Substitutions in a minibinder against a DksA C4-type domain-containing protein

The target was a bacterial DksA C4-type domain-containing protein: MSDISTTDPIDERAEAELLRTELDEVEAALARLDDGTYGTCRVCGATIPDAVLEQRPQAGLCGDHQG

The starting minibinder was: SSEEALREMRRFVRIVKGIVEDLSKLSKENLEEIKRIFKMVKNMPILRMFVIHIINLLKKHPRYSRLVRELEKIAKEV

Computed backbone of the complex, before any changes:
Amino acid sequence: MSDISTTDPIDERAEAELLRTELDEVEAALARLDDGTYGTCRVCGATIPDAVLEQRPQAGLCGDHQG
Amino acid sequence: SSEEALREMRRFVRIVKGIVEDLSKLSKENLEEIKRIFKMVKNMPILRMFVIHIINLLKKHPRYSRLVRELEKIAKEV
């Protein structure tokens, strides 16, 4: 088992950055709830499938535009 | 109101972002504010789903395990 109590400072910044990016996407999804566009693809307007939103509630693109 | 609940949920996300950047912000004051927010959003299924999702995102990183435990405790209380 690797050292649990000690983390390289670069690794800690990378973790915080990944979480910050995910949380920024959550904020954008909440804005889409506020403006009434949650659940629709911001490229084409199609309904985002429930299965996609189940895995990533913050998703803003349908399968065709997910890249 | 649903506008108020969304504003409070955005505040919750900002508090969590602050703690992610600086663990000293995992404070009694911030946890009490989170509890107040959870009481306001608990009856809105979409917002409750986001709370659960945020907790699950944090669980991927053992560095935030204390934050996860506190959030789960608050979610259970309300």
């Amino acid at each position: 088992m690797s050292d649990i109590s000690t983390t390289d400072p670069i690794d800690e910044r990378a973790e915080a950055e990944l979480l910050r990016t995910e949380l920024d996407e959550v904020e954008a999804a909440l804005a889409r709830l506020d403006d009434g566009t949650y659940g629709t693809c911001r490229v084409c307007g199609a309904t985002i499938p429930d299965a996609v939103l189940e895995q990533r509630p913050q998703a803003g693109l349908c399968g065709d535009h997910q890249g | 109101s649903s506008e108020e609940a969304l504003r409070e949920m955005r505040r919750f996300v900002r508090i969590v972002k602050g703690i992610v950047e600086d663990l000293s912000k995992l404070s009694k004051e911030n946890l009490e504010e989170i509890k107040r927010i959870f009481k306001m959003v608990k009856n809105m299924p979409i917002l409750r789903m986001f709370v659960i999702h945020i907790i699950n995102l944090l669980k991927k990183h053992p560095r935030y395990s204390r934050l996860v435990r506190e959030l789960e405790k608050i979610a259970k209380e309300v």

Every structure and binding effect described here was computed, not measured.

The first candidate carried Val20Ile+Asn30Asp and was predicted to bind about as tightly as the starting design, which remained the parent sequence. In the binder's first helix, Val20 had rested against target Ala16 and Leu19, whereas isoleucine met Leu19 and Arg20. Binder position 30, in the second helix, made no lasting contact in either form. A salt bridge from binder Arg10 to target Asp34 disappeared without an evident net cost.

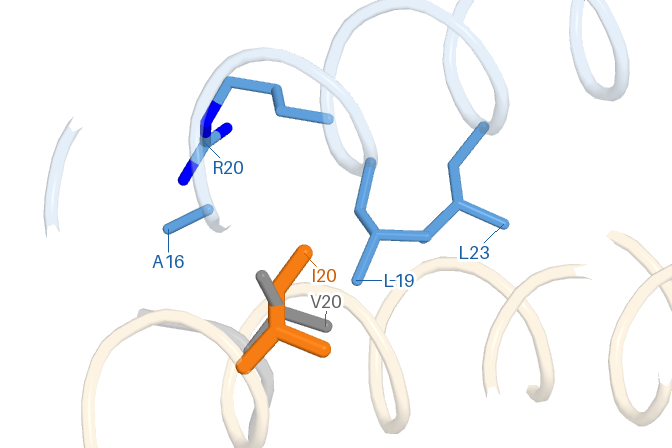
Val20Ile is shown near target Ala16, Leu19, Arg20 and Leu23, with the old side chain gray, the new one orange and target residues blue. Here and below, any dashes link polar atoms that lie close in one sampled model; the description keeps to bonds found in a majority of the models.

Val16Trp, in the first helix, was predicted to bind more weakly and was dropped. Both valine and tryptophan only grazed target Leu23, but binder Ile54 lost its contact with target Val26, and binder Arg63 its salt bridge to target Glu12. The bulky ring may have disturbed the fit while adding nothing itself.

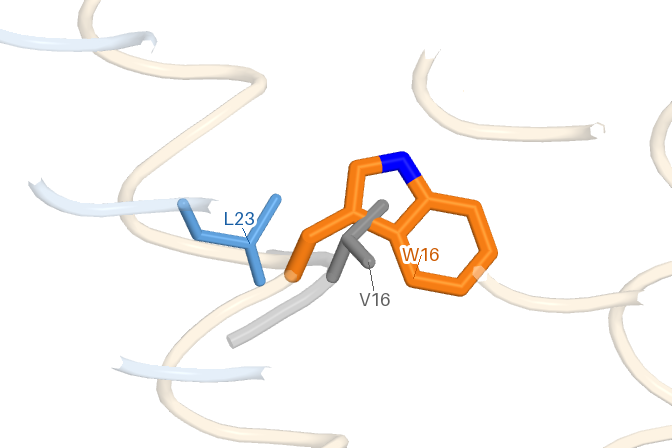
Val16Trp is shown beside target Leu23.

With Lys17His+Phe50Val, predicted binding was far weaker, and neither substitution was kept. Binder Lys17 had formed salt bridges with target Asp24 and Glu27, which the shorter, mostly neutral histidine did not. In the third helix, Phe50 had nestled among target Val26, Ala29, Leu30, Tyr38, Pro57 and Gln58, while valine reached only Pro57. Either loss could explain the result.

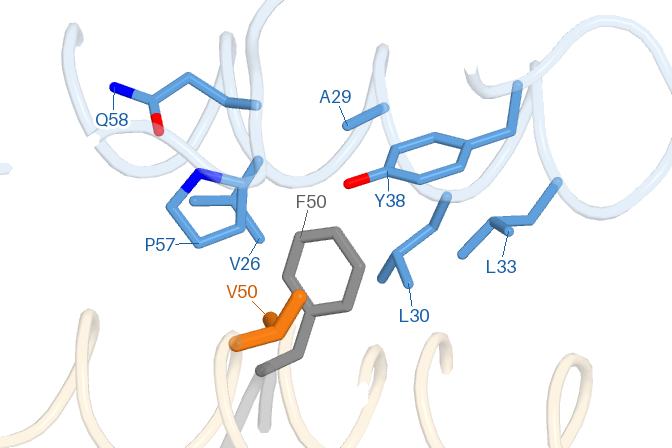
Phe50Val is shown among target residues including Val26, Leu30, Tyr38 and Pro57.

Lys76Arg left predicted binding essentially unchanged, so the parent sequence stood. This fourth-helix position kept its positive charge and had no stable contact with the target before or after.

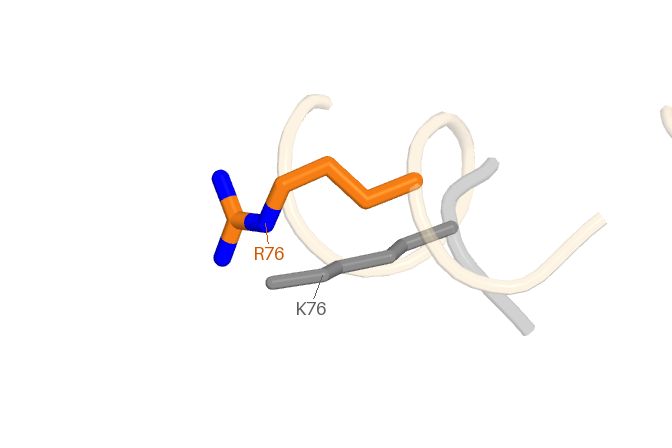
Lys76Arg is shown with no target residue close enough to draw.

The candidate with Arg10Lys+Phe50His was predicted to bind more tightly and became the parent sequence. In the first helix, Lys10 preserved arginine's salt bridge to target Asp34 and its contact with Leu30, though not with Ala31. Binder His50 stayed against target Val26, Ala29, Tyr38 and Pro57, gave up Leu30 and Gln58, and added a hydrogen bond to the Pro57 backbone. A flat ring with a polar nitrogen may suit this largely nonpolar site by pairing with an available backbone group. However, binder Leu6 also gained contact with target Leu30, and binder Lys17 packed against target Glu27, and neither substitution was tested alone.

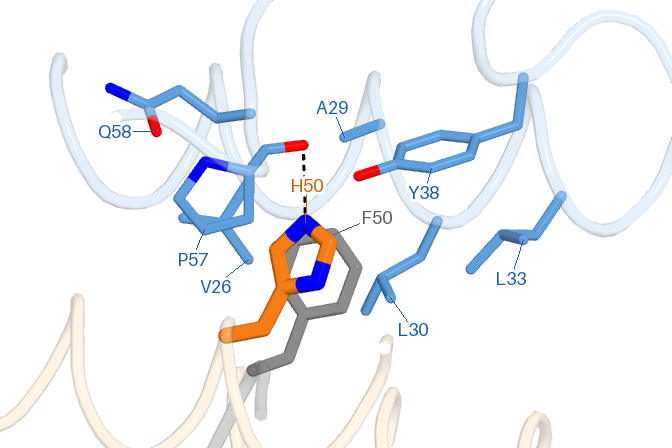
Phe50His is shown among target residues including Val26, Ala29, Tyr38 and Pro57.

Ile46Lys, in the third helix, was predicted to bind far more weakly than the new parent sequence and was discarded. Isoleucine had lain against target Leu33 and Tyr38, and lysine retained only Tyr38. The likely cost was trading hydrophobic packing for a charge that found no partner.

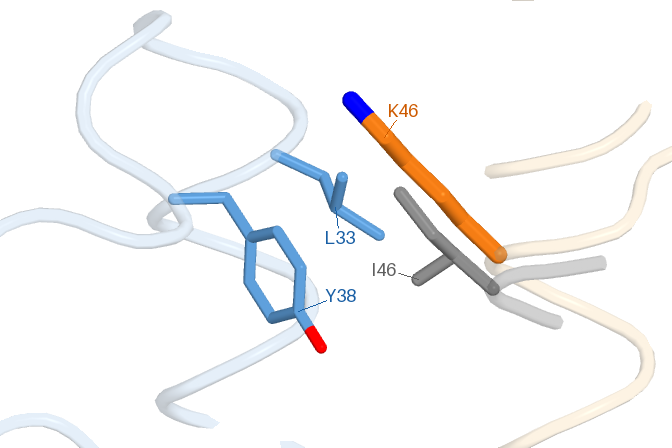
Ile46Lys is shown with target Leu33 and Tyr38.

For Ile54Pro+Tyr64Trp, the prediction was much weaker binding, and the pair was set aside. In the third helix, Ile54 had touched target Leu23 and Val26, while proline touched only Leu23. Proline also lacks the backbone hydrogen that helps hold a helix together, making it the likelier culprit. At binder loop position 64, tryptophan kept tyrosine's contact with target Leu19 and added Glu15 and Ala16, but this did not rescue the candidate.

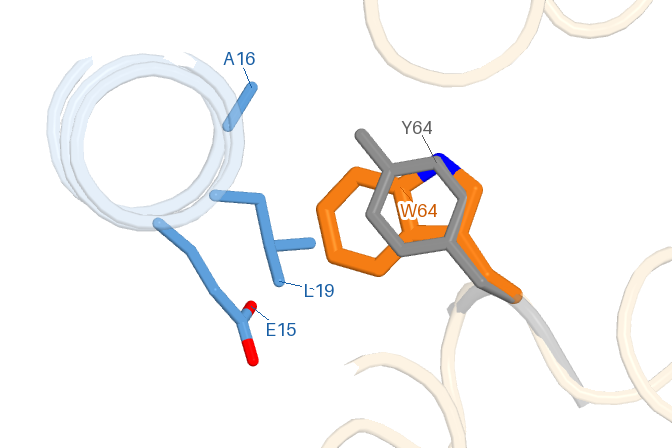
Tyr64Trp is shown near target Glu15, Ala16 and Leu19.

His61Arg, in the same loop, made no appreciable difference to predicted binding and was not adopted. Histidine had hydrogen-bonded to target Glu15, whereas arginine formed a salt bridge with target Glu22, and both leaned on target Leu19. One polar interaction apparently stood in for another along this acidic surface.

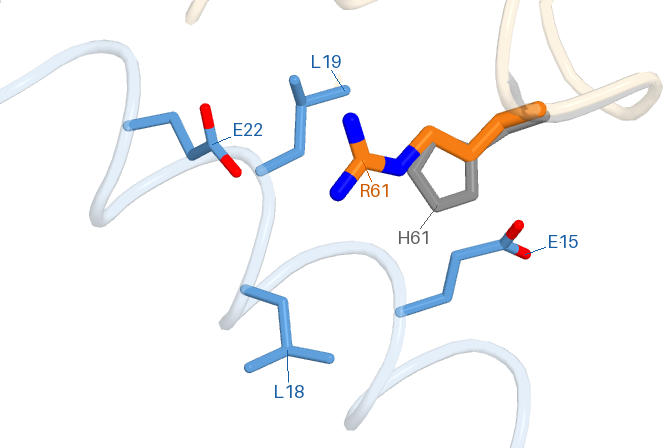
His61Arg is shown with target Glu15, Leu18, Leu19 and Glu22.

The first-helix pair Met9Phe+Val20Lys was predicted to bind much like the parent sequence, which was retained. Phenylalanine contacted target Leu30 as methionine had. Binder Lys20 exchanged target Ala16 for Arg20 while keeping Leu19, just as isoleucine had earlier, perhaps because lysine's hydrocarbon stem can also pack. Elsewhere, binder Lys60 gained a salt bridge to target Glu22, while binder Val16 and Arg63 lost some packing.

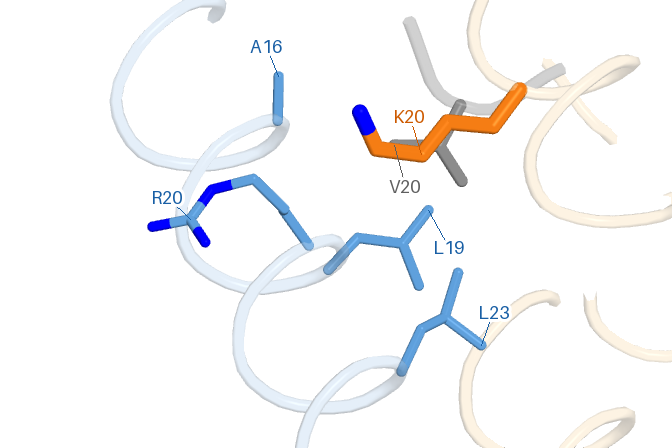
Val20Lys is shown near target Ala16, Leu19, Arg20 and Leu23.

Val13Ile+Leu57Phe weakened predicted binding and was not carried forward. In the first helix, Ile13 added target Val26 to valine's contact with Glu27. In the third, Phe57 added target Leu19 to leucine's contact with Glu22. Yet binder Lys17 stopped packing against target Glu27, and binder Met49 against target Glu54. The larger side chains may have shifted the helices, so touching more residues need not mean a better fit.

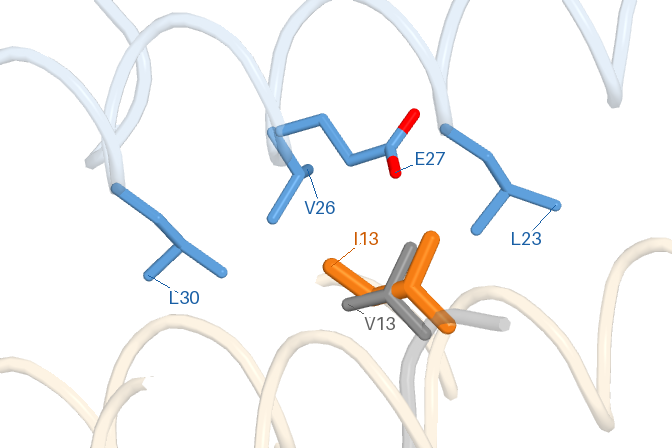
Val13Ile is shown with target Leu23, Val26, Glu27 and Leu30.

The candidate carrying Val16Arg+Tyr64Phe was predicted to bind far more weakly and was rejected. In the parent sequence, Val16 sat against target Leu23 and Tyr64 against target Leu19. The candidate could not be placed reliably on the target, so its contacts were unknown. Together with the earlier tryptophan result, this suggested little room at binder position 16, although loss of the tyrosine hydroxyl could also have mattered.

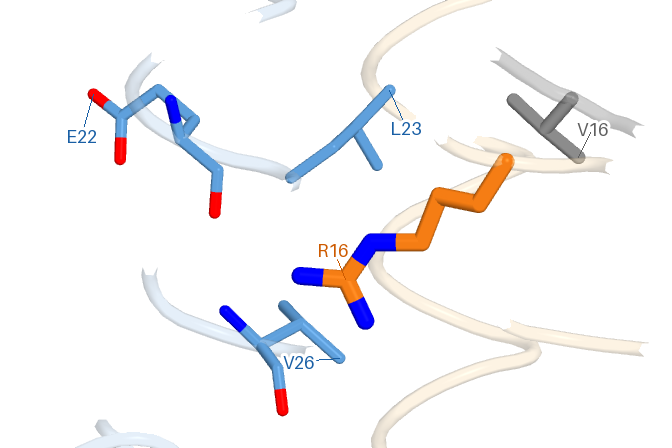
Val16Arg is laid onto the parent's pose beside target Glu22, Leu23 and Val26.

With Leu6Arg+Leu58Ile, the binder was expected to bind more weakly, so the parent sequence stayed. In the first helix, Leu6 had covered target Leu30, Leu33 and Asp34. Arginine kept Leu33 and formed a salt bridge with Asp34, but lost Leu30. In the third helix, Ile58 met target Leu19 as leucine had. The new charge pair may not have repaid the lost hydrophobic contact, though isoleucine's different branching could have contributed.

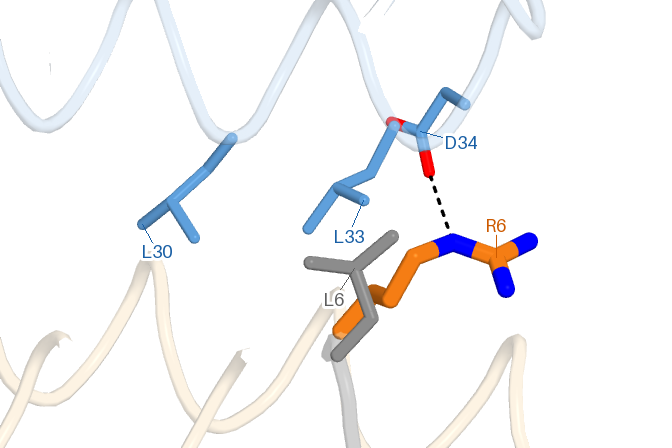
Leu6Arg is shown beside target Leu30, Leu33 and Asp34.

Leu6Asp+Ile46Met gave a large drop in predicted binding and was discarded. Binder Asp6 gave up leucine's packing and placed a negative charge near target Asp34, where repulsion was likely. Binder Met46 kept target Tyr38 but lost Leu33, as lysine had. The hydrogen bond from binder His50 to target Pro57 also vanished, so the damage could not be assigned to one change.

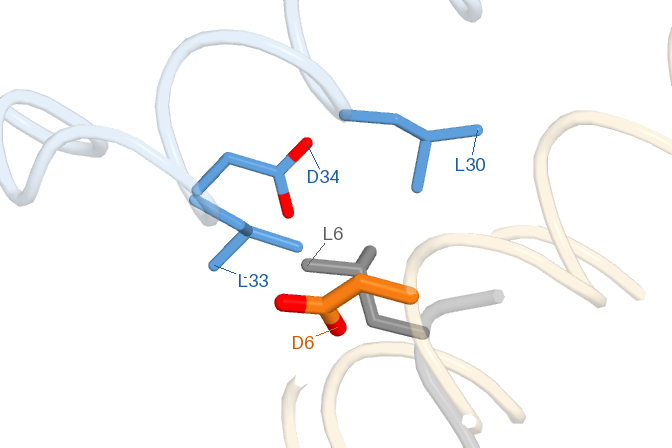
Leu6Asp is shown beside target Leu30, Leu33 and Asp34.

Ile52Ala was predicted to bind about as tightly as the parent sequence and was not kept. Although it belonged to the third helix, position 52 did not consistently touch the target with either side chain, which probably explains why trimming it mattered so little.

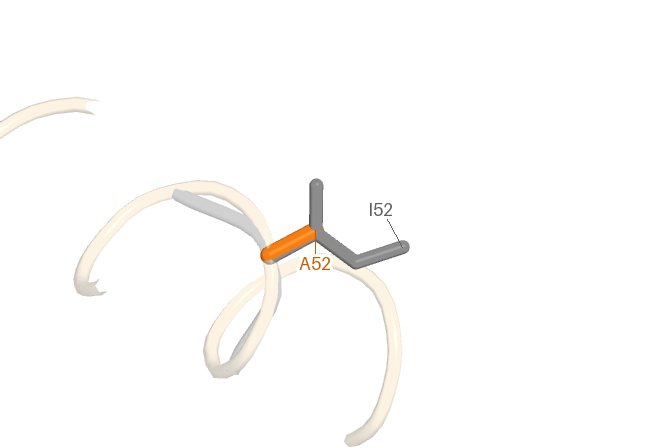
Ile52Ala is shown with no target residue within drawing distance.

For Arg14Lys+Glu21Tyr, both in the first helix, predicted binding held level and the parent sequence was unchanged. Binder position 14 only brushed target Glu27 either way. Binder Glu21 had formed a salt bridge with target Arg20, whereas tyrosine lay across target Ala16, Glu17 and Arg20 and hydrogen-bonded to Glu17 and Arg20. These contacts may simply have offset the lost charge pair.

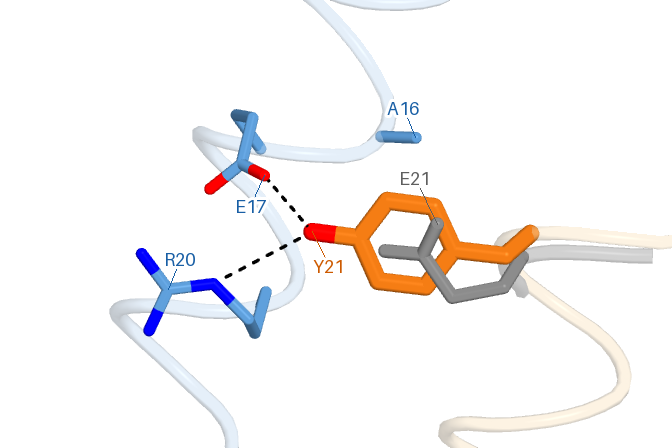
Glu21Tyr is shown with target Ala16, Glu17 and Arg20.

Met49Leu, in the third helix, was predicted to bind more tightly and became the parent sequence. Methionine had touched target Glu54 and Pro57. Leucine touched only Pro57, but neighboring binder His50 gained contact with target Leu30. That contact had also appeared in candidates that did not improve, so it could not fully explain the gain. Leucine is less flexible than methionine and favors helices, which may have steadied this region.

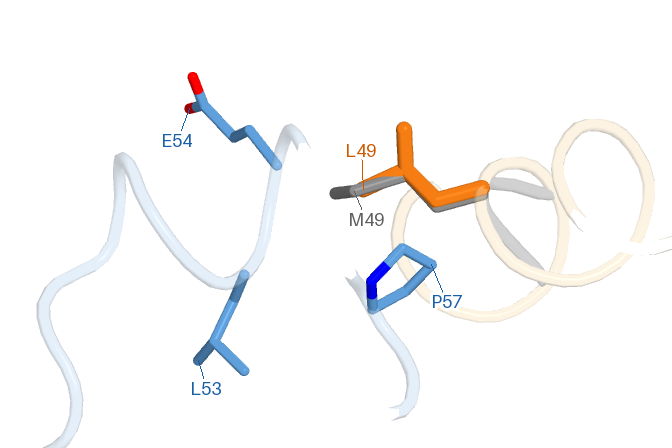
Met49Leu is shown near target Leu53, Glu54 and Pro57.

Ile54Arg+Arg63Lys was predicted to bind much more weakly and was dropped. In the parent sequence, Ile54 packed against target Leu23 and Val26, and loop residue Arg63 formed a salt bridge with target Glu12. No dependable binding arrangement emerged for the candidate. Since lysine preserved the loop's charge, the more plausible cause was a long, charged arginine facing a hydrophobic patch.

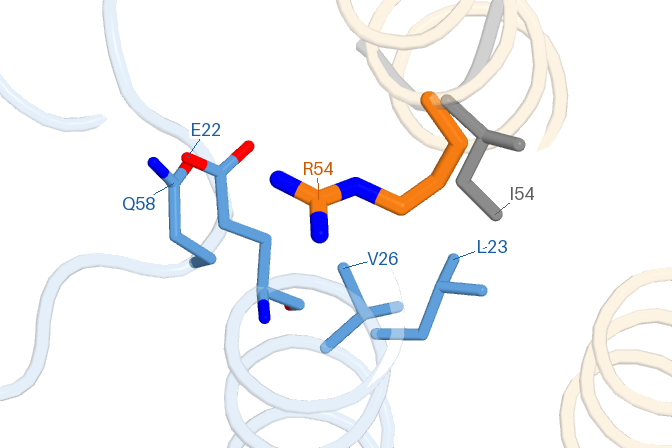
Ile54Arg is laid onto the parent's pose near target Glu22, Leu23, Val26 and Gln58.

The best design overall carried Arg10Lys+Met49Leu+Phe50His. Its interface was modeled with confidence, and it was predicted to bind far more tightly than the starting design.

Its sequence was: SSEEALREMKRFVRIVKGIVEDLSKLSKENLEEIKRIFKMVKNMPILRLHVIHIINLLKKHPRYSRLVRELEKIAKEV

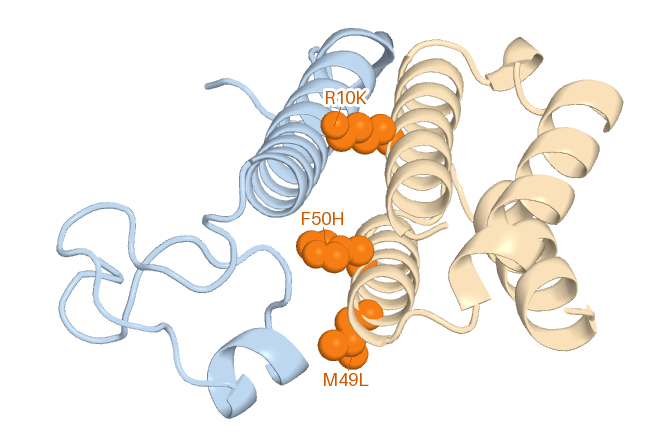
The final complex is shown with the target pale blue, the binder pale orange and the side chains from Arg10Lys+Met49Leu+Phe50His as orange spheres.

The predictions favored a binder whose first and third helices covered the target's hydrophobic stripe of Leu19, Leu23, Val26, Leu30 and Leu33. Medium-sized nonpolar side chains suited binder positions 6, 46 and 54, and compact valine suited 13 and 16. Around target Pro57, the favored combination was binder Leu49 beside His50, whose ring could both pack and hydrogen-bond to the backbone, although histidine's benefit was seen only together with Lys10. Binder His53, never varied, hydrogen-bonded to target Gln58.

Around that core, the favored design met acids with positive charges: binder Lys10 with target Asp34, binder Lys17 with target Asp24 and Glu27, and binder Arg63 with target Glu12. Binder positions 9, 14, 20, 21 and 61 accepted the alternatives tried without clear gain, as did the noncontacting positions 30, 52 and 76. The predictions argued against charge at binder positions 6, 46 and 54, proline at 54, bulk at 16, enlarging 13 and 57 together, and shortening 17 and 50 together. Of these cautions, only those for 16 and 46 were backed by substitutions tested alone.